The target is a SiaC family regulatory phosphoprotein domain-containing protein from Bacteroidota, possibly just one domain of it.

Target sequence: MKTQIPAQAKTPLVEKDLELNIIKIVGVLIPENPMLFFEELYSFTEEFLQKTKKLNLHVDLEYFNTSSARYLYDYLKKVIPISDLQLTWFYDSDDEDILESGKEFEELCKIKFEFVEK

Its binding site spans helices and an adjoining loop, mixing hydrophobic side chains with polar and acidic ones. The binder is a helical miniprotein of 90 residues.

Starting design: EDIEEVIKRLFEAMVNGDYDSMDEEFDELEEFEDYDEEDLIDIFEDFLEDYGDFVLENSGESSEEIEDFLEEAMIFFKIILRQLRRRKRR

Predicted starting complex, target first:
Amino acid sequence: MKTQIPAQAKTPLVEKDLELNIIKIVGVLIPENPMLFFEELYSFTEEFLQKTKKLNLHVDLEYFNTSSARYLYDYLKKVIPISDLQLTWFYDSDDEDILESGKEFEELCKIKFEFVEK
Amino acid sequence: EDIEEVIKRLFEAMVNGDYDSMDEEFDELEEFEDYDEEDLIDIFEDFLEDYGDFVLENSGESSEEIEDFLEEAMIFFKIILRQLRRRKRR
Repeated sequence: MKTQIPAQAKTPLVEKDLELNIIKIVGVLIPENPMLFFEELYSFTEEFLQKTKKLNLHVDLEYFNTSSARYLYDYLKKVIPISDLQLTWFYDSDDEDILESGKEFEELCKIKFEFVEK
Repeated sequence: EDIEEVIKRLFEAMVNGDYDSMDEEFDELEEFEDYDEEDLIDIFEDFLEDYGDFVLENSGESSEEIEDFLEEAMIFFKIILRQLRRRKRR
């Protein structure tokens, strides 16, 4: 069973901690093939959810492009109904665009996010 | 072409799940330097009103389903505009 999806130049690190019920997504999200990355992310998440329905999802993205924003939204819409999801959106204090994007994703997803300043 | 056509194609790409076209139309939208965020929101809002009227008249969707969809589209457009803002500042 994979414990992580390793980071690459244009895709984030994804890792899990089953003891804490955490999946972390960290880095930049500008994949050349966003469909392929998100298929792998969803499969990783489904395997996690076979072990526990409680999921603390940590989203720590430095940058993402337009298509990845849509794929991220679609991913969250698929995960929300099949899990007990808590989402933590990380942002640097000097990056208001990431924080505000997180609030817009929160509005789209219709669940409360936690926002954590790095 | 003109900015209204770019916004229309971006919306159509969003609806059809044509995410490669979304990136292309976003790149074209960036070239319209004379439009600020408020201008783009106004243009998109006008487009959504026309689209909503058309779908209400030509589909079996309820007005509530259409309203929810248009609200989602506007919120998502704001995420896209943040990417334009980042490019202009950086």

All structures and outcomes here are computed predictions, not laboratory measurements.

The starting binder relies mainly on its fourth helix, which lies against the target's Ala69, Phe105 and Leu108 and reaches the loop containing Tyr63 and Phe64. The binder's second helix and the loop before it meet target residues around Thr66 and Arg70. Each mutant is built from, and compared with, the best design so far.

## Mutant 1: I79F and Q83E

In the binder's fourth helix, Ile79 touches target Glu104 and Phe105, while Gln83 hydrogen-bonds to the backbone of target Phe64. Together the swaps are predicted to strengthen binding, and both are kept.

Phe79 retains isoleucine's partners and also reaches target Phe64, Ala69 and Ser101. Glu83 rests against target Asn65 and hydrogen-bonds to the backbone and side chain of Thr66. The ring probably fills more space, and a carboxylate suits the exposed backbone NH groups at the start of a helix, but their contributions cannot be separated here.

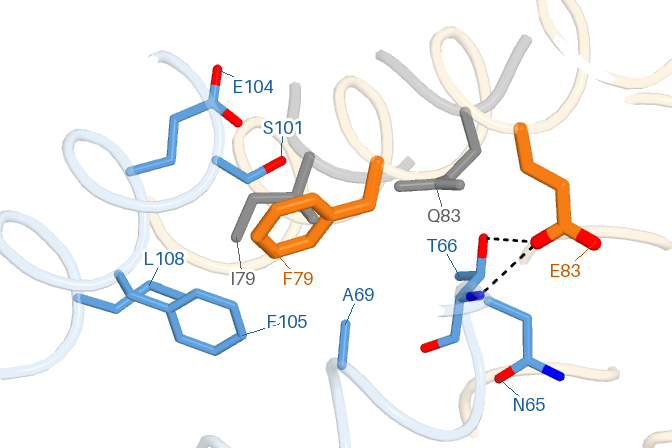
I79F and Q83E, with old side chains in gray, new ones in orange, and target residues including Asn65, Thr66, Ala69 and Phe105 in blue. In every panel, a dashed line is a polar contact in that particular model; the discussion ignores those that don't recur across predictions.

## Mutant 2: F79V and E83D

These swaps shorten binder Phe79, seated among target Phe64, Ala69 and Phe105, and binder Glu83, bonded to target Thr66. Predicted affinity decreases sharply.

Val79 reaches only target Glu104 and Phe105, and Asp83 bonds to target Tyr63 instead of Thr66. Since aspartate preserves the charge and valine remains hydrophobic, lost reach at either or both positions is a likely cause.

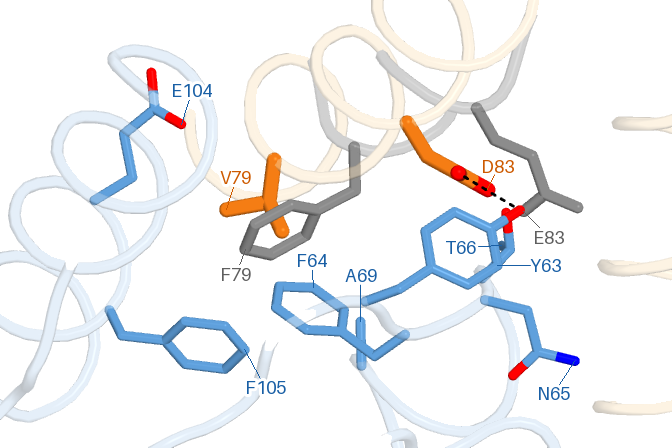
F79V and E83D beside target Tyr63, Phe64, Thr66 and Phe105.

## Mutant 3: F76Q and E83Y

Binder Phe76, also in the fourth helix, lies against target Ala69, Arg70, Tyr73 and Leu108, while Glu83 holds target Thr66. Replacing both is predicted to weaken binding greatly.

The mutant cannot be placed reliably on the target, so its contacts are unknown. Plausibly, polar glutamine suits the hydrophobic patch poorly, and bulky tyrosine cannot reproduce the carboxylate's hydrogen bonds.

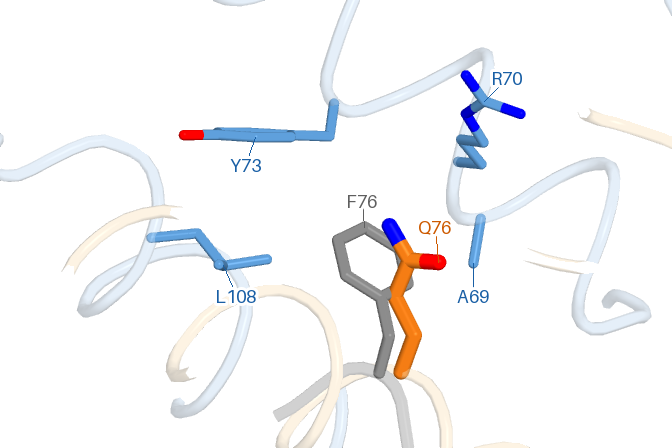
F76Q, laid onto the earlier design's pose, with target Ala69, Arg70, Tyr73 and Leu108.

## Mutant 4: R86H

Near the end of the binder's fourth helix, Arg86 leans on target Tyr63. With histidine there, predicted affinity increases, and the swap carries forward.

His86 touches the same tyrosine. A compact ring may sit against it more favorably than a long, flexible arginine, although the contacts show no difference.

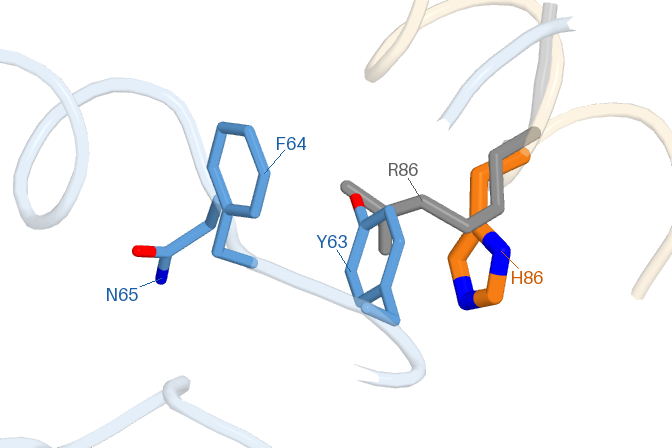
R86H near target Tyr63, Phe64 and Asn65.

## Mutant 5: M22A and E72P

Met22, in the binder's second helix, touches target Thr66. Glu72, in the fourth, hydrogen-bonds to target Tyr73 and contacts Leu108. The pair brings a large decrease in predicted affinity.

Ala22 has no lasting contact, and Pro72 keeps only target Leu108. Proline also lacks the backbone NH that a helix uses for hydrogen bonding, so it may distort the main binding helix, though neither swap is tested alone.

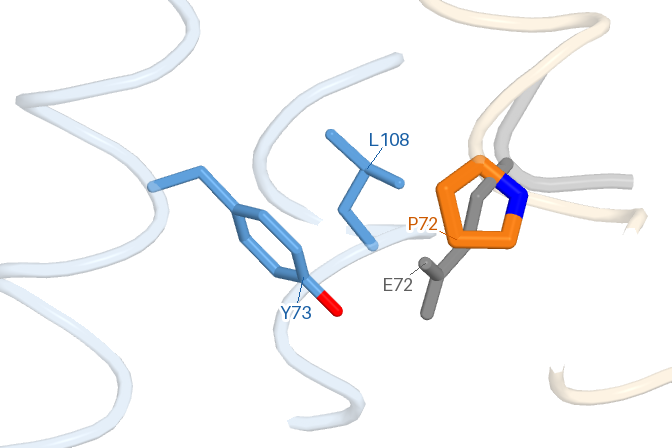
E72P with target Tyr73 and Leu108.

## Mutant 6: K78P and F79L

Binder Lys78 rests on target Glu104, and its neighbor Phe79 occupies the pocket between target Phe64 and Phe105. Binding is predicted to weaken severely.

No dependable bound arrangement emerges. A proline in the middle of the fourth helix, the loss of the aromatic ring, or both could be responsible.

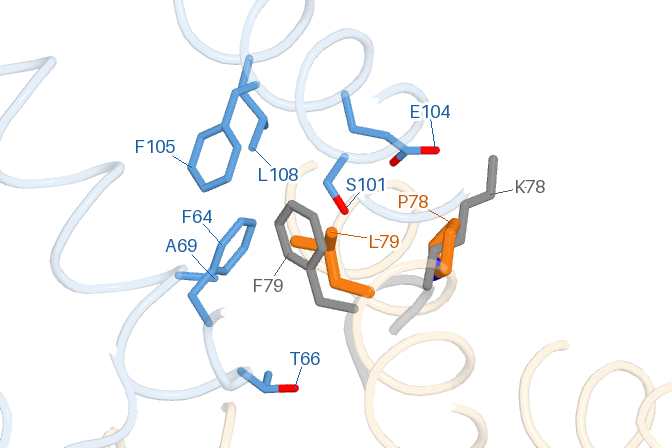
F79L and K78P with target Phe64, Ala69, Glu104 and Phe105.

## Mutant 7: Y19F, F76H and R85K

The binder's loop residue Tyr19 touches target Pro34 and Ser67 and hydrogen-bonds to Tyr71. In the fourth helix, Phe76 covers the patch around target Ala69, and Arg85 forms a salt bridge with target Asp97. Predicted affinity falls steeply.

Phe19 keeps its neighbors and adds target Asn33 but loses the hydrogen bond, while Lys85 preserves the salt bridge. His76 only grazes target Arg70, Tyr73 and Leu108, making this smaller, more polar ring the leading suspect among the swaps.

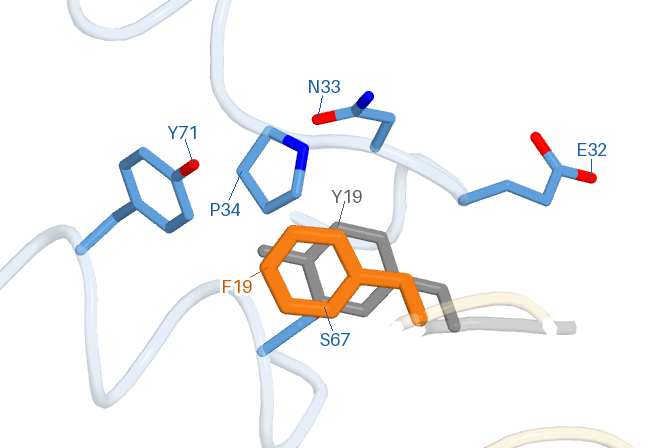
Y19F beside target Asn33, Pro34, Ser67 and Tyr71.

## Mutant 8: F79L

Binder Phe79 contacts target Phe64, Ala69, Ser101, Glu104 and Phe105. This swap alone is predicted to weaken binding greatly.

Leu79 no longer reaches target Phe64 or Ala69, and a backbone hydrogen bond with target Thr66 disappears. Hydrophobic character alone seems insufficient: like isoleucine and valine, leucine fails to span the pocket as the broad phenyl ring does.

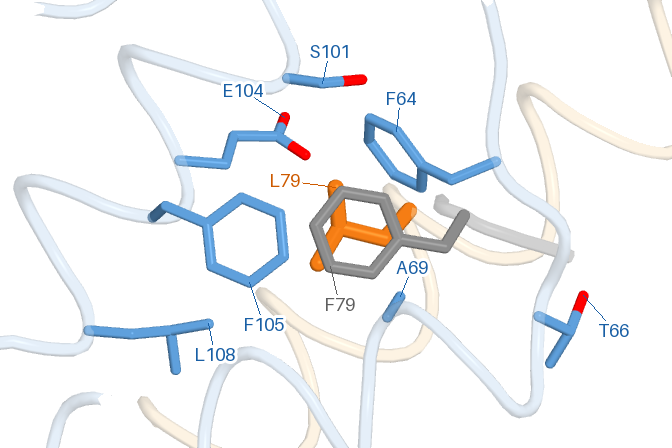
F79L among target Phe64, Thr66, Ala69, Ser101 and Phe105.

## Mutant 9: H86L

Binder His86 lies against target Tyr63. Putting leucine in its place decreases predicted affinity.

Leu86 still touches that tyrosine, so the contacts do not explain the loss. A more hydrophobic side chain is not automatically a better partner.

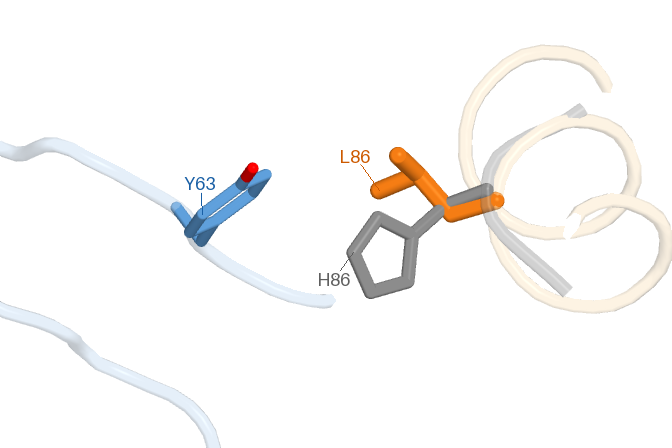
H86L next to target Tyr63.

## Mutant 10: Y19T, I75N and E83S

Binder Tyr19 bonds to target Tyr71, and Glu83 to target Thr66. Ile75, in the fourth helix, lies across target Glu104, Glu107 and Leu108. The prediction is for much weaker binding.

This mutant's position on the target is too uncertain to assign contacts. Small polar side chains probably give up both nonpolar surface and hydrogen-bonding reach.

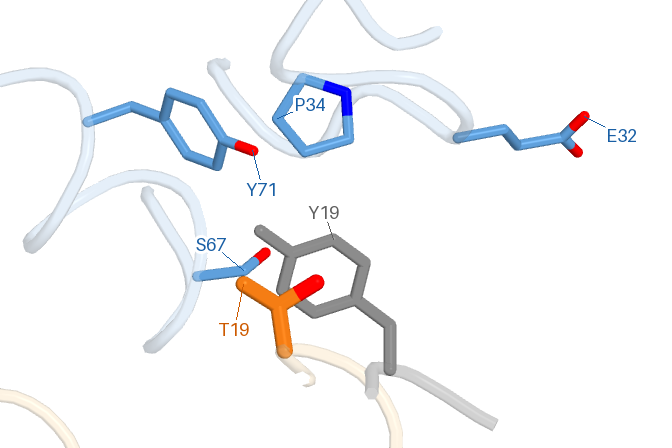
Y19T with target Glu32, Pro34, Ser67 and Tyr71.

## Mutant 11: D68Q and R82K

In the binder's fourth helix, Asp68 has no stable target contact, whereas Arg82 touches target Asp97 and forms salt bridges with Glu100 and Glu104. Predicted affinity increases, and both swaps join the best design so far.

Lys82 keeps arginine's partners, and Gln68 just brushes target Lys110. Removing a negative charge near an acidic surface may help, or lysine may fit better, but the contacts do not settle it.

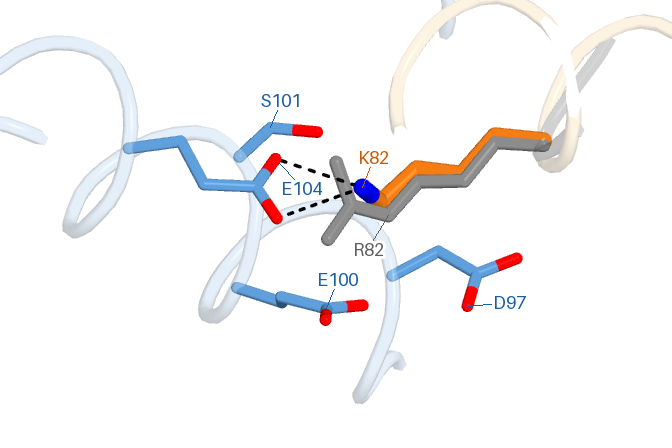
R82K with target Asp97, Glu100, Ser101 and Glu104.

## Mutant 12: D20E, M22V and E33A

Binder Asp20 and Glu33 sit in loops with no regular target partner, while Met22 touches target Thr66. These swaps are predicted to weaken binding.

None of the new side chains holds a contact, and binder Tyr19 moves from target Ser67 and Tyr71 to Arg70. Valine branches close to the backbone and is a poor helix former, so it might unsettle the second helix.

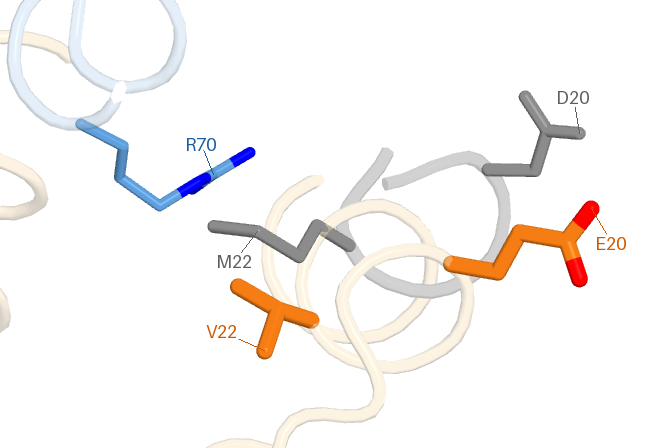
M22V and D20E near target Arg70, with the old binder laid onto the new pose.

## Mutant 13: Y19Q, M22E and R85A

Binder Tyr19 touches target Ser67 and Tyr71, Met22 meets target Thr66, and Arg85 pairs with target Asp97. Predicted affinity is essentially unchanged, and the swaps are not kept.

Gln19 only skims target Arg70 and Ala85 loses its partner, but Glu22 gains a salt bridge to that same arginine. The gain may offset the losses, or the original contacts may matter little.

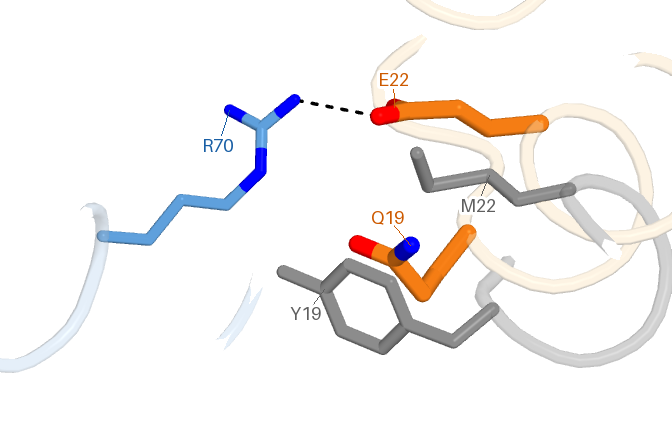
Y19Q and M22E beside target Arg70, with the old binder laid onto the new pose.

## Mutant 14: D20E and M22V

Binder Asp20, which has no steady partner, and Met22, beside target Thr66, now change without E33A. Predicted affinity decreases.

Neither Glu20 nor Val22 engages the target. E33A is therefore not needed for a loss like that of mutant 12. Valine's poor fit in a helix remains plausible, though D20E could contribute.

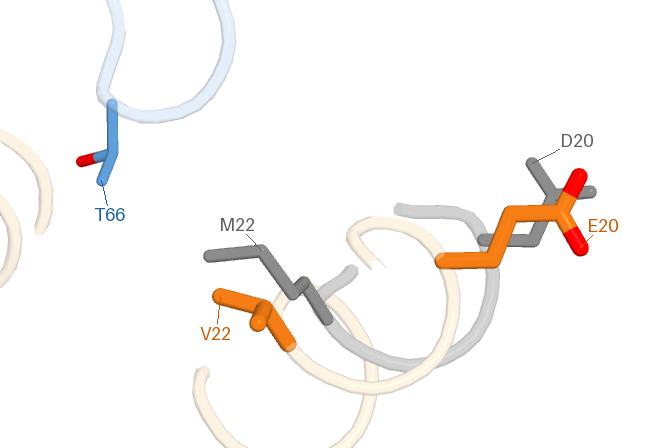
M22V and D20E with target Thr66.

## Mutant 15: K78H, E83N and R85N

Binder Lys78, Glu83 and Arg85 engage target Glu104, Thr66 and Asp97, respectively. Changing all three is predicted to weaken binding substantially.

His78 hydrogen-bonds to target Glu104. Asn83 bonds to target Tyr63 and Thr66 but misses the latter's backbone, Asn85 loses contact, and binder Lys82 gives up its salt bridge to target Glu100. The new hydrogen bonds apparently cannot make up for these losses.

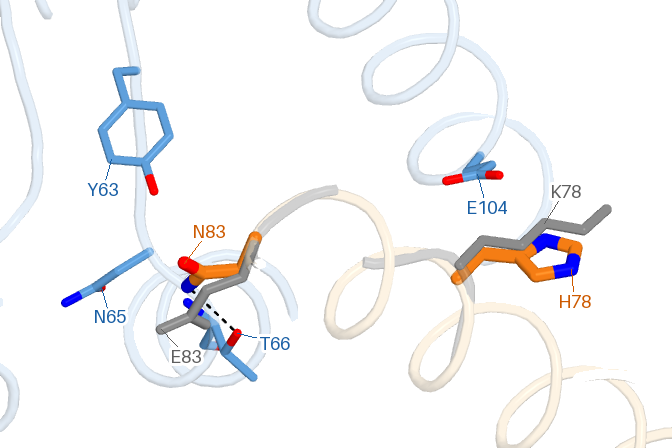
E83N and K78H with target Tyr63, Asn65, Thr66 and Glu104.

## Mutant 16: I80F

Ile80, in the binder's fourth helix, touches target Thr66. The swap leaves predicted affinity about level and is not retained.

Phe80 meets the same threonine, while binder Met22 loses it and binder Tyr19 shifts to target Arg70. The larger ring finds no additional partner, which may be why it adds nothing.

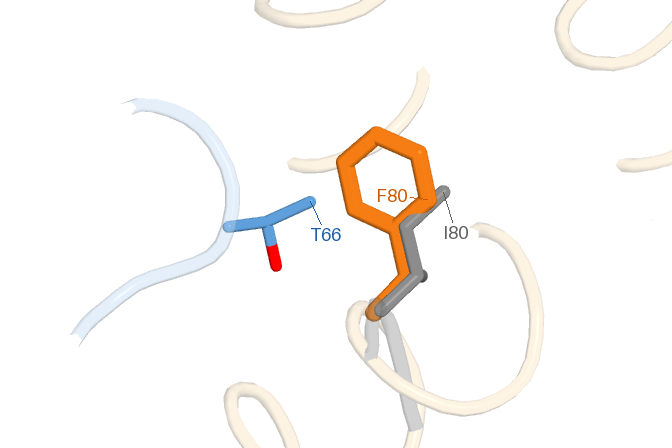
I80F beside target Thr66.

## Mutant 17: R85K and H86V

Binder Arg85 pairs with target Asp97, and His86 rests on target Tyr63. Predicted binding holds roughly steady, so the best design so far stands.

Lys85 and Val86 preserve those contacts. Position 86 thus seems not to require a ring, although why valine is tolerated here when leucine is not remains unexplained.

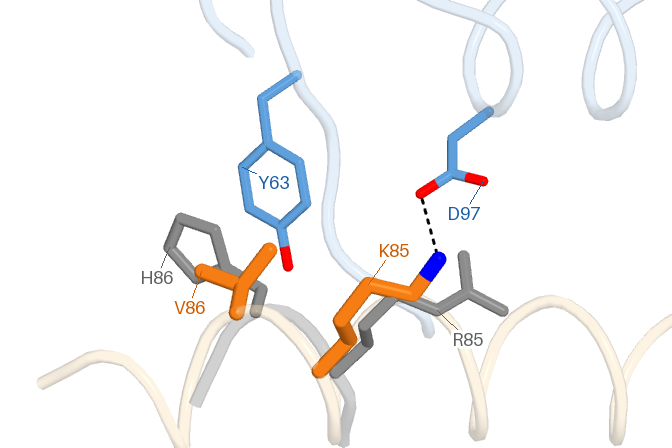
R85K and H86V with target Tyr63 and Asp97.

## Mutant 18: L10V, D53G and I80F

Leu10 and Asp53, in the binder's first and third helices, have no lasting target contact, and Ile80 touches target Thr66. The combination is predicted to strengthen binding, and all three swaps are kept.

Val10 and Gly53 stay off the interface, and Phe80 only grazes target Thr66. Binder Asp20 now hydrogen-bonds to target Ser67 and Tyr71, as Tyr19 moves to target Arg70 and Met22 loses contact. Because I80F alone is neutral, one or both of the other swaps probably matter, perhaps by adjusting how the binder's helices sit together.

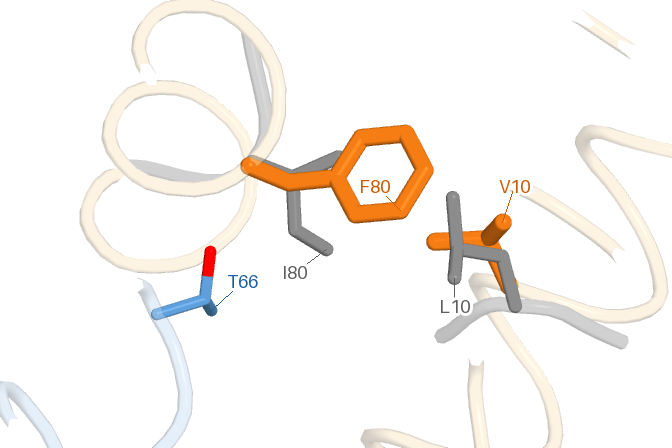
I80F and L10V, with target Thr66.

## What this target wants

Mutant 18 is the best design overall, with much higher predicted affinity than the start. It carries L10V, D53G, D68Q, I79F, I80F, R82K, Q83E and R86H.

Final design: EDIEEVIKRVFEAMVNGDYDSMDEEFDELEEFEDYDEEDLIDIFEDFLEDYGGFVLENSGESSEEIEQFLEEAMIFFKFFLKELRHRKRR

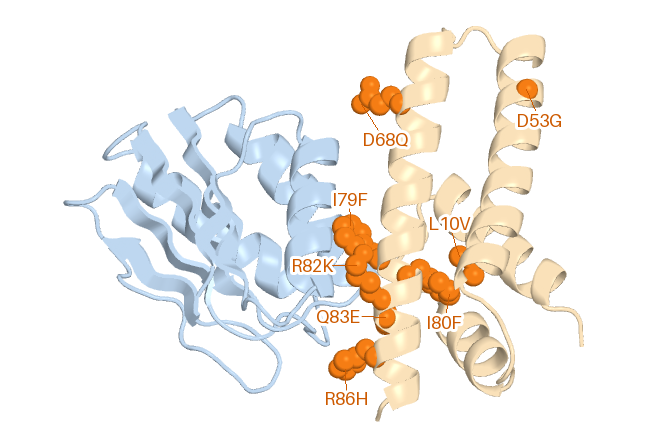
The final complex, with the target in pale blue, the binder in pale orange, and side chains that differ from the start as orange spheres.

The predictions favor an unbroken fourth helix that presents Ile75, Phe76 and Phe79 to the target surface around Phe64, Ala69, Phe105 and Leu108. The evidence is clearest for a large aromatic side chain at binder position 79. Support for hydrophobic residues at 75 and 76 comes only from combined swaps.

Around this core, the favored binder has a glutamate at 83, long enough to reach the backbone of target Thr66, and a positive charge at 82 facing target Glu100 and Glu104. Binder Glu72 and Asp20 add hydrogen bonds at the edges. At binder position 86, histidine is preferred to arginine or leucine against target Tyr63, and valine appears acceptable. Positions 19, 80 and 85 look more forgiving.

The predictions disfavor designs that shrink the binder's central hydrophobic residues or make them polar, replace Glu83, put proline in the binding helix, or combine Val22 with Glu20. They also suggest that residues outside the interface deserve attention, since these may change how the contacting residues meet the target.